Biochemist: The target is the dihydroxyacetone kinase phosphotransfer subunit from Williamsoniiplasma: MVDILVVSHSEDLAKSAIELLSEMKTEDFQLTYYGGIFDQNQKVFGSDPTLIAEKIEKTYHKNDLLIICDLGSSYMNSEMALSFLPSEIEKHILIHHGPFFESLLIAIVNNQEHFTGQQLSELISLETKQMY

The starting design is a 94-residue minibinder: MRVEDADDRRKVRRQIRILEQFEENLEENPDSERLFRDAENAIRGVAYFLYNYLDGDEFTRRMLRWLRENPLDDKDEILDGLRFAKDLLREMLR

Computed backbone of the complex, before any changes:
Amino acid sequence: MVDILVVSHSEDLAKSAIELLSEMKTEDFQLTYYGGIFDQNQKVFGSDPTLIAEKIEKTYHKNDLLIICDLGSSYMNSEMALSFLPSEIEKHILIHHGPFFESLLIAIVNNQEHFTGQQLSELISLETKQMY
Amino acid sequence: MRVEDADDRRKVRRQIRILEQFEENLEENPDSERLFRDAENAIRGVAYFLYNYLDGDEFTRRMLRWLRENPLDDKDEILDGLRFAKDLLREMLR
């Protein structure tokens, strides 16, 4: 079973995607999000690897955690965040490369009890290549 | 201080690669305010790493001093910060 964290520049985008796709969720895994930053008390689009690392630590329990990103720079800052984690946590965190919405959809509908993060990520990659 | 632990060296190499990717992406998208904000946060993430995770007192002091002198208020400072942080981390691996 793989827990899923959506990392997005926009909190509203991540929240709305999860709300829509949660109706298709049949397995009992964590599906959560992190998005946006504050600049001078204003919510702005952005990503912060320190805050991403904090969210990972709060989300991680026992399942592998698969991170799905909205854009390339949120991917880059999610990778940066891995350097800020204890190695015992980091080894269970995987960041998926792929188109945002399609990857999230496939992850939610195909997640299985015996999957590792790597197995789910490989399935997502296979299914999204068939779309393009 | 040299970084000798294999796990710490891996984390430093990852940060260098990510800073390089930011440099490449900003060169391709020089007007993207979002990418510059993300790059600024990555540079500050390096300072966070040095302060909390590597006990690199010399390198930490150099990074923090540089940030005091270059507060990342504009695009040129951010580009300089990417280069400075990348070169500092490379020196740590030597």
């Amino acid at each position: 079973m793989v827990d899923i964290l959506v990392v997005s520049h926009s909190e509203d985008l991540a929240k709305s995607a999860i709300e829509l796709l949660s109706e298709m969720k049949t397995e009992d895994f964590q599906l959560t999000y992190y998005g946006g930053i504050f600049d001078q008390n204003q919510k702005v689009f952005g990503s912060d690897p320190t805050l991403i690392a904090e969210k990972i630590e709060k989300t991680y329990h026992k399942n592998d955690l698969l991170i799905i990103c909205d854009l390339g720079s949120s991917y880059m800052n999610s990778e940066m965040a891995l350097s800020f984690l204890p190695s015992e946590i980091e080894k269970h965190i995987l960041i998926h490369h792929g188109p945002f919405f399609e990857s999230l959809l496939i992850a939610i509908v195909n997640n299985q009890e015996h999957f590792t993060g790597q197995q789910l990520s490989e399935l997502i990659s296979l299914e999204t290549k068939q779309m393009y | 201080m040299r970084v000798e632990d294999a796990d710490d060296r891996r984390k430093v190499r990852r940060q260098i690669r990510i800073l390089e990717q930011f440099e490449e992406n900003l060169e391709e998208n020089p007007d993207s305010e979002r990418l510059f904000r993300d790059a600024e946060n990555a540079i500050r993430g390096v300072a966070y790493f040095l302060y909390n995770y590597l006990d690199g007192d010399e390198f930490t002091r150099r990074m923090l001093r540089w940030l005091r002198e270059n507060p990342l208020d504009d695009k040129d400072e951010i580009l300089d910060g990417l280069r400075f942080a990348k070169d500092l981390l490379r020196e740590m691996l030597r």

Where do they meet?

Structural biologist: The binder's first helix lies along the target's helical stretch around Met76, Met80 and Ser83, reaching Glu90. Its second helix covers the target's His9, Ser73, Phe84 and the loop around Ser47. All the structures and binding outcomes here come from computation, not experiment.

Biochemist: Take Gln21Gly. This glutamine, in the binder's first helix, only grazes the target's Met76 and Glu79. What's the predicted outcome?

Structural biologist: No meaningful shift. Glycine stays just within reach of Met76, so the glutamine side chain probably contributes little. The starting sequence remains the working design.

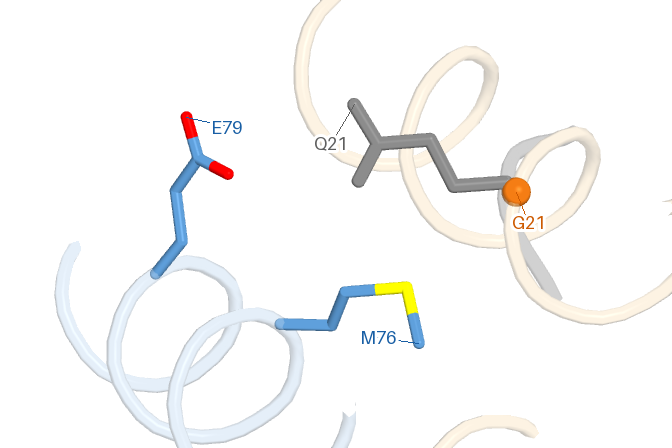
Gln21Gly beside target Met76 and Glu79, with the old side chain gray, the new one orange and the target's residues blue. These views use one predicted model apiece and draw its polar contacts as dashes; the text counts only contacts that most of the models share.

Biochemist: Arg14, in the same helix, rests against the target's Leu82, hydrogen-bonds to Ser83 and forms a salt bridge with Glu90. If it becomes leucine, Arg14Leu, which way would binding move?

Structural biologist: Sharply downward, in the prediction. Leucine only brushes the target's Glu79 and Ser83, and the binder's Lys11 loses its backbone hydrogen bond to Ser83, though Gln15 gains a bond to that serine. A wholly hydrophobic side chain may be a poor match for such polar surroundings.

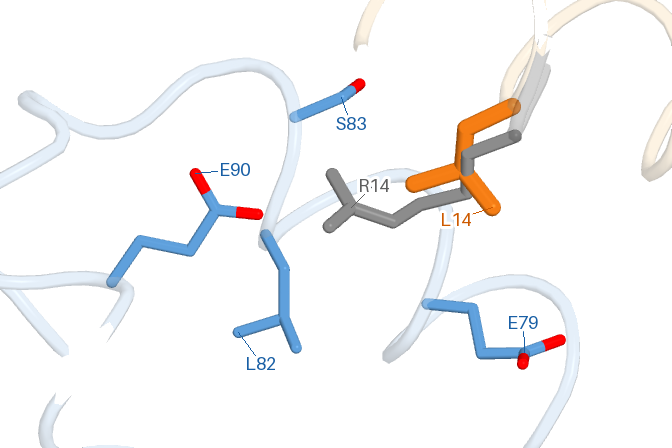
Arg14Leu with target Glu79, Leu82, Ser83 and Glu90.

Biochemist: In the second helix, Asn41 hydrogen-bonds to the backbone of the target's Ser47 and lies against Asp48. Is the binder worse after Asn41Leu?

Structural biologist: No, it's predicted to bind better, and this becomes the working design. Leucine gives up the hydrogen bond, keeps the Asp48 contact and reaches the target's Ile37. Burying an amide means stripping away its water, and the bond may not have repaid that cost, so a nonpolar residue could sit more comfortably.

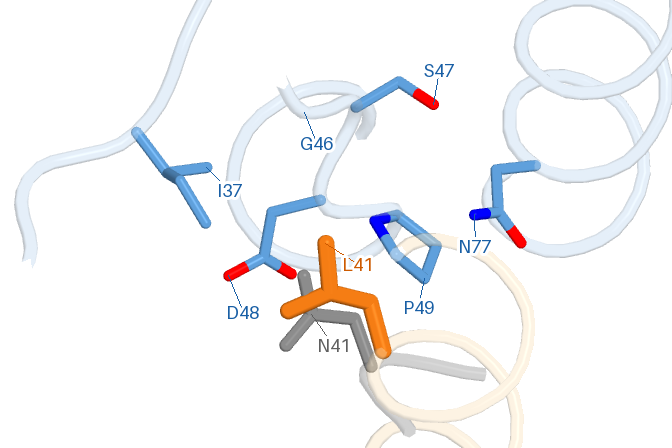
Asn41Leu with target Ile37, Ser47 and Asp48.

Biochemist: Back to Gln21 and its light touch on the target's Met76 and Glu79. Could you tell me whether Gln21Tyr weakens binding?

Structural biologist: Yes, the prediction is weaker. The ring settles against the target's Ser73 and Met76, but along the helix the binder's Arg17 loses its salt bridge to Glu79, and Lys11 and Gln15 lose contacts with Ser83. Since glycine is tolerated, I'd infer that the extra bulk nudges the helix out of its preferred seat.

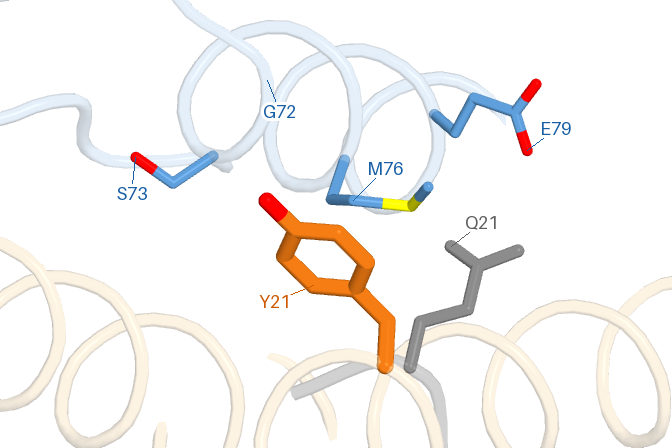
Gln21Tyr with target Ser73, Met76 and Glu79.

Biochemist: Ile18, in the first helix, nestles among the target's Met76, Glu79 and Met80. If I only have budget for mutants that improve binding, does Ile18Glu qualify?

Structural biologist: It doesn't; predicted binding falls steeply. The mutant can't be placed reliably on the target, so I can't describe new contacts. In the earlier arrangement, a carboxylate would lie between methionines and next to Glu79, where burial and charge repulsion would probably both count against it.

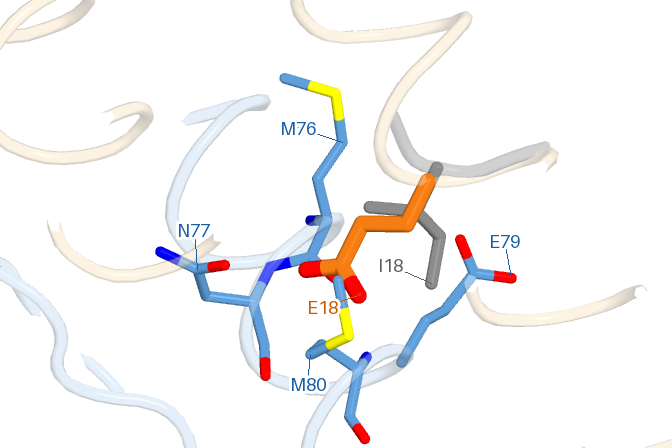
Ile18Glu laid onto the earlier design's pose, with target Met76, Asn77, Glu79 and Met80.

Biochemist: Arg14Tyr replaces the arginine that contacts the target's Leu82, Ser83 and Glu90 with an aromatic ring. Does it outperform the working design?

Structural biologist: No, it's predicted to underperform by a wide margin. Tyrosine leans on the target's Glu79 in place of those partners, and the binder's Arg17 loses its salt bridge to that glutamate. Despite its hydroxyl, tyrosine is largely nonpolar, so it may share leucine's difficulty.

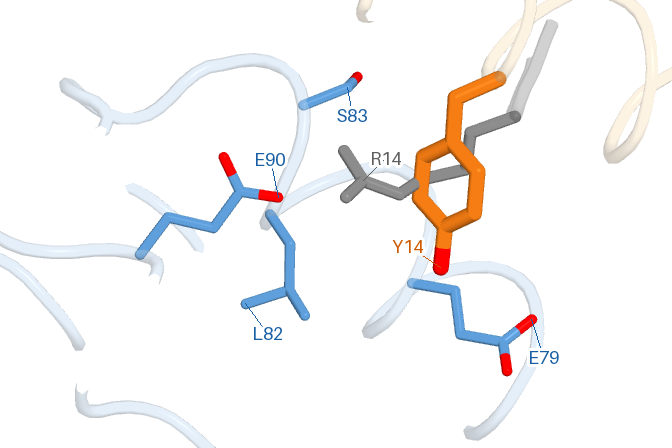
Arg14Tyr with target Glu79, Leu82, Ser83 and Glu90.

Biochemist: And the outcome of Arg14Thr, which swaps that same Glu90-paired arginine for something small and polar?

Structural biologist: A reduction in predicted binding, though milder than with leucine or tyrosine. Threonine just skims the target's Glu79 and Ser83. Its smaller nonpolar surface may be less of a liability, although it is also a weak helix former. We keep arginine.

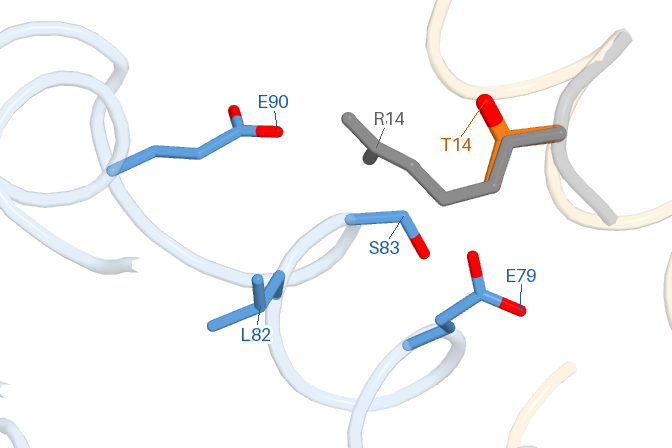
Arg14Thr with target Glu79, Leu82, Ser83 and Glu90.

Biochemist: Our Leu41 touches the target's Ile37 and Asp48. Suppose the working design acquires Leu41Ala. Where does binding go?

Structural biologist: Probably nowhere; the prediction stays flat. Alanine keeps the Asp48 contact and loses Ile37, so reaching that isoleucine seems dispensable. The earlier gain may owe more to replacing asparagine with a nonpolar, helix-friendly residue than to leucine's size. Leucine stays.

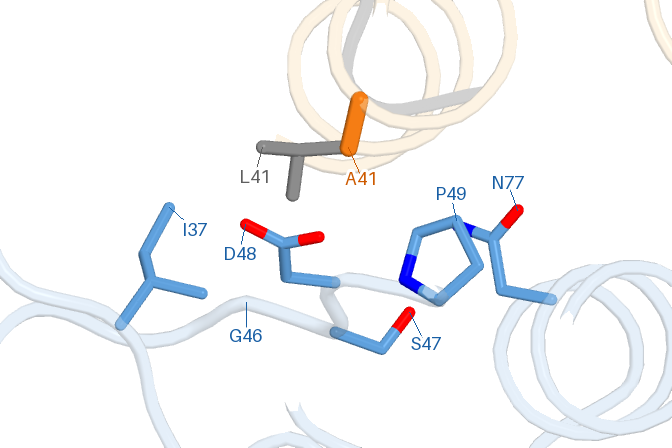
Leu41Ala with target Ile37, Ser47 and Asp48.

Biochemist: Asn25, in the first helix, has only a glancing contact with the target's Met76. Does Asn25Phe leave us with a worse binder?

Structural biologist: No, it's expected to bind about the same. The ring lies against Met76, and the binder's Arg37 picks up a salt bridge with the target's Asp39. Aromatic rings generally pair well with methionine, but this one may be too peripheral to matter, so we don't keep it.

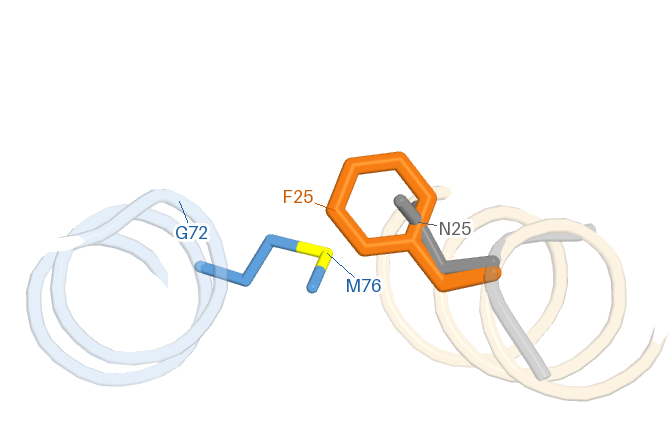
Asn25Phe with target Gly72 and Met76.

Biochemist: Phe49, in the second helix, sits against the target's Phe84. I wonder whether Phe49Leu weakens binding.

Structural biologist: Yes, it's predicted to be much weaker. Leucine still meets Phe84, but in the other helix the binder's Lys11 loses its hydrogen bonds to the target's Ser83 and Leu85, and Arg14 comes off Leu82. The larger, flatter ring may brace this end of the interface in a way leucine can't.

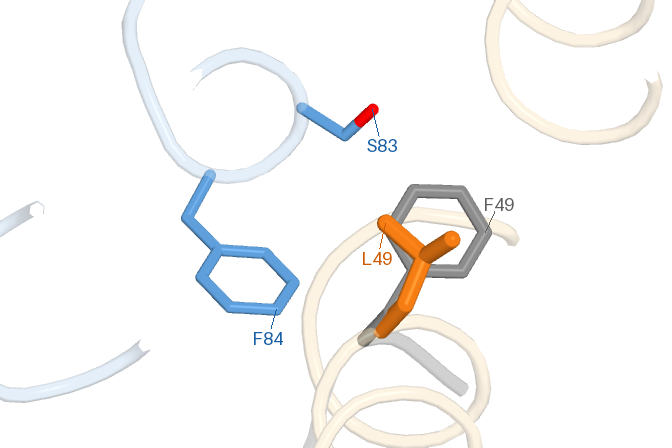
Phe49Leu with target Ser83 and Phe84.

Biochemist: Tyr51, also in the second helix, makes no lasting contact with the target. Would Tyr51Lys earn a place in my improvements-only budget?

Structural biologist: It would; predicted binding goes up, and it joins Asn41Leu in the working design. Lysine has no stable target contact either, so the contacts don't explain the gain. It might favor the binder's fold or offer long-range attraction to an acidic target, but that is conjecture.

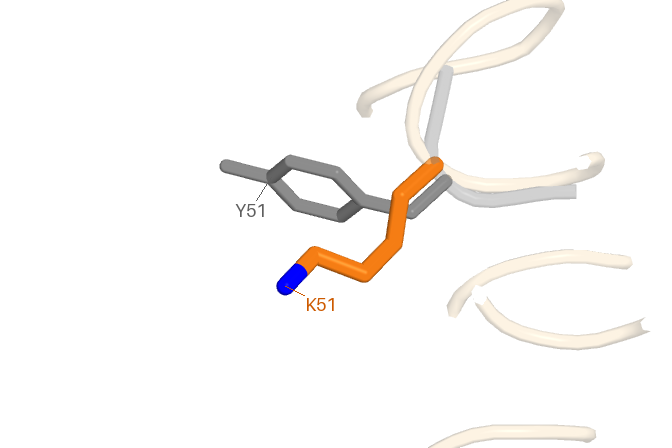
Tyr51Lys, with no target residue close enough to be drawn.

Biochemist: Nearby, the binder's Tyr48 rests on the target's Thr50 and Phe84. Does Tyr48Phe beat the working design?

Structural biologist: No, they're predicted to perform alike. Phenylalanine keeps both contacts, which suggests that the ring does the work and the hydroxyl adds little. Tyrosine stays.

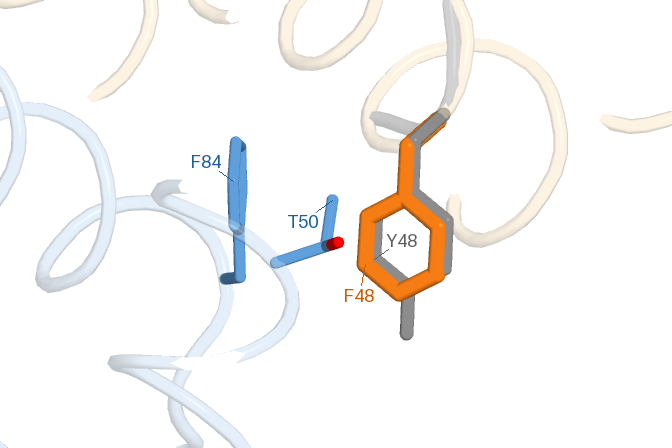
Tyr48Phe with target Thr50 and Phe84.

Biochemist: The binder's Arg37, in the second helix, lies against the target's Ile37. What comes of Arg37Lys?

Structural biologist: No real change in predicted binding. Lysine makes only faint contact with the target's Ile37 and Phe45, while the binder's Leu41 gains contact with Gly46. Either long, basic side chain seems adequate, and we retain arginine.

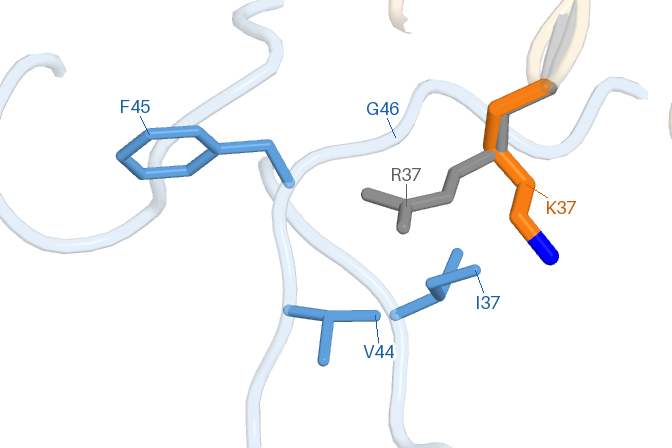
Arg37Lys with target Ile37, Val44, Phe45 and Gly46.

Biochemist: Arg14 still engages the target's Leu82, Ser83 and Glu90. If we reverse its charge with Arg14Glu, which direction does binding take?

Structural biologist: Most likely neither; the prediction is about level, so arginine stays. Glutamate holds no consistent target contact, while the binder's Gln15 bonds to Ser83, and Leu19 and Val46 settle against Met80. So the Glu90 salt bridge isn't indispensable. Perhaps a charged residue can stay comfortably in water where less polar ones fit badly. The contacts don't settle it, and this mutant also carries Lys51, which the earlier ones lacked.

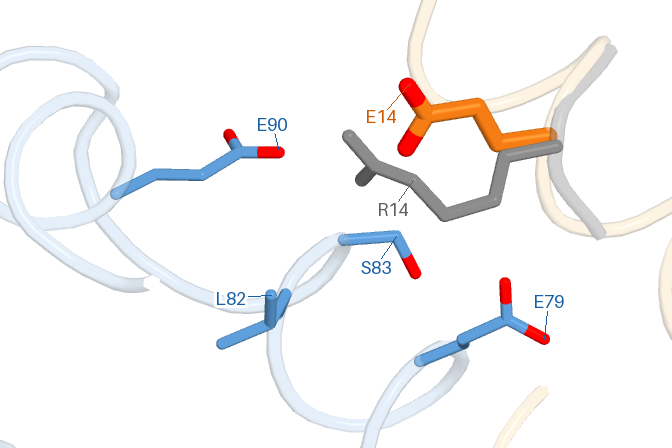
Arg14Glu with target Glu79, Leu82, Ser83 and Glu90.

Biochemist: Leu19, in the first helix, scarcely reaches the target's Met80. Is binding worse after Leu19Phe?

Structural biologist: No, it's modelled as about the same. Phenylalanine makes fuller contact with Met80, as does the binder's Ala42. That methionine is already covered by the binder's Gln15 and Ile18, so further covering may add little. We leave leucine in place.

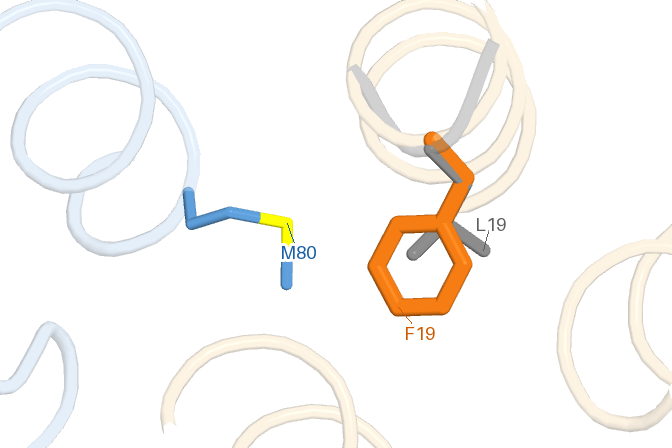
Leu19Phe with target Met80.

Biochemist: Arg10, early in the first helix, forms a salt bridge with the target's Glu90. Can you tell me if Arg10Lys weakens the interaction?

Structural biologist: Not weaker, just equivalent in the prediction. Lysine keeps the positive charge but only just reaches Glu90. Salt bridges at the rim compete with water, which may be why loosening this one costs so little. The change isn't kept.

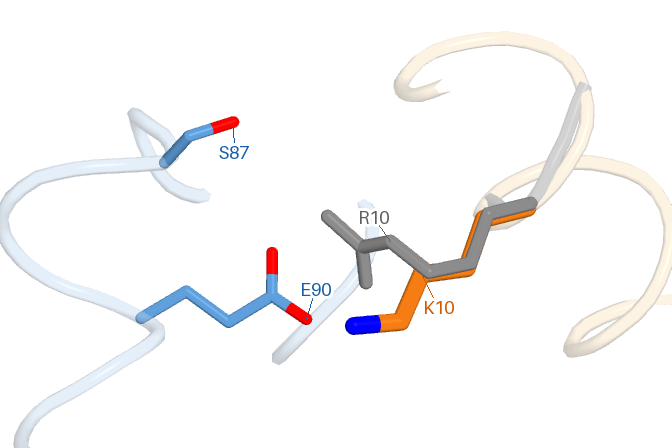
Arg10Lys with target Ser87 and Glu90.

Biochemist: The binder's Tyr53, in the second helix, lightly brushes the target's Ser83 and Leu85. Does Tyr53Leu qualify as an improvement?

Structural biologist: It doesn't; predicted binding is flat. Leucine has no persistent target contact, and elsewhere the binder's Arg37 picks up the target's Val44. The tyrosine's marginal contacts apparently carry little weight, and the working design is unchanged.

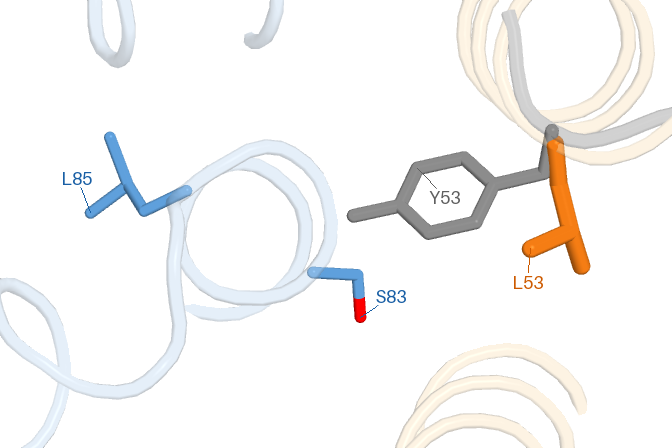
Tyr53Leu with target Ser83 and Leu85.

Biochemist: Which design comes out best overall?

Structural biologist: Asn41Leu+Tyr51Lys, which has a confidently modelled interface and is predicted to bind far better than the start: MRVEDADDRRKVRRQIRILEQFEENLEENPDSERLFRDAELAIRGVAYFLKNYLDGDEFTRRMLRWLRENPLDDKDEILDGLRFAKDLLREMLR

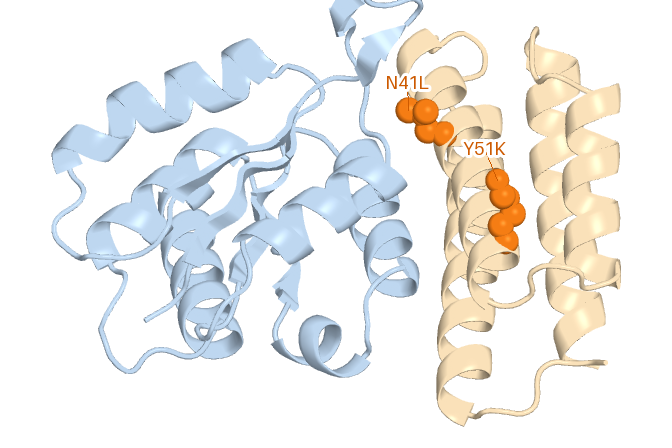
The whole final complex, with the target pale blue, the binder pale orange and the side chains that differ from the start as orange spheres.

Biochemist: So what does this target want from a binder?

Structural biologist: The predictions favor a hydrophobic center with polar flanks. On the binder, that means a nonpolar residue like Ile18 against the target's Met76 and Met80, Phe49 against Phe84, and either tyrosine or phenylalanine at 48. Position 41 does well with leucine or alanine, and lysine is preferred to tyrosine at 51, for reasons the contacts don't reveal. At 14, arginine suits the polar patch around the target's Ser83 and Glu90, though glutamate is tolerated.

The modelled interface also rests on the binder's Phe22 against Met76 and Asn77, Lys11 at Ser83 and Leu85, Arg34 at Ser73, and Asp38 hydrogen-bonding to His9, Ser47 and Ser73. None of those binder residues is varied here, so their importance is inferred from structure alone.

The predictions argue against glutamate at binder position 18, shrinking the ring at 49 to leucine, a bulky tyrosine at 21, and leucine, tyrosine or threonine at 14. Extra aromatic contact at 19 or 25 brings no predicted gain, so touching more of this target is not enough by itself.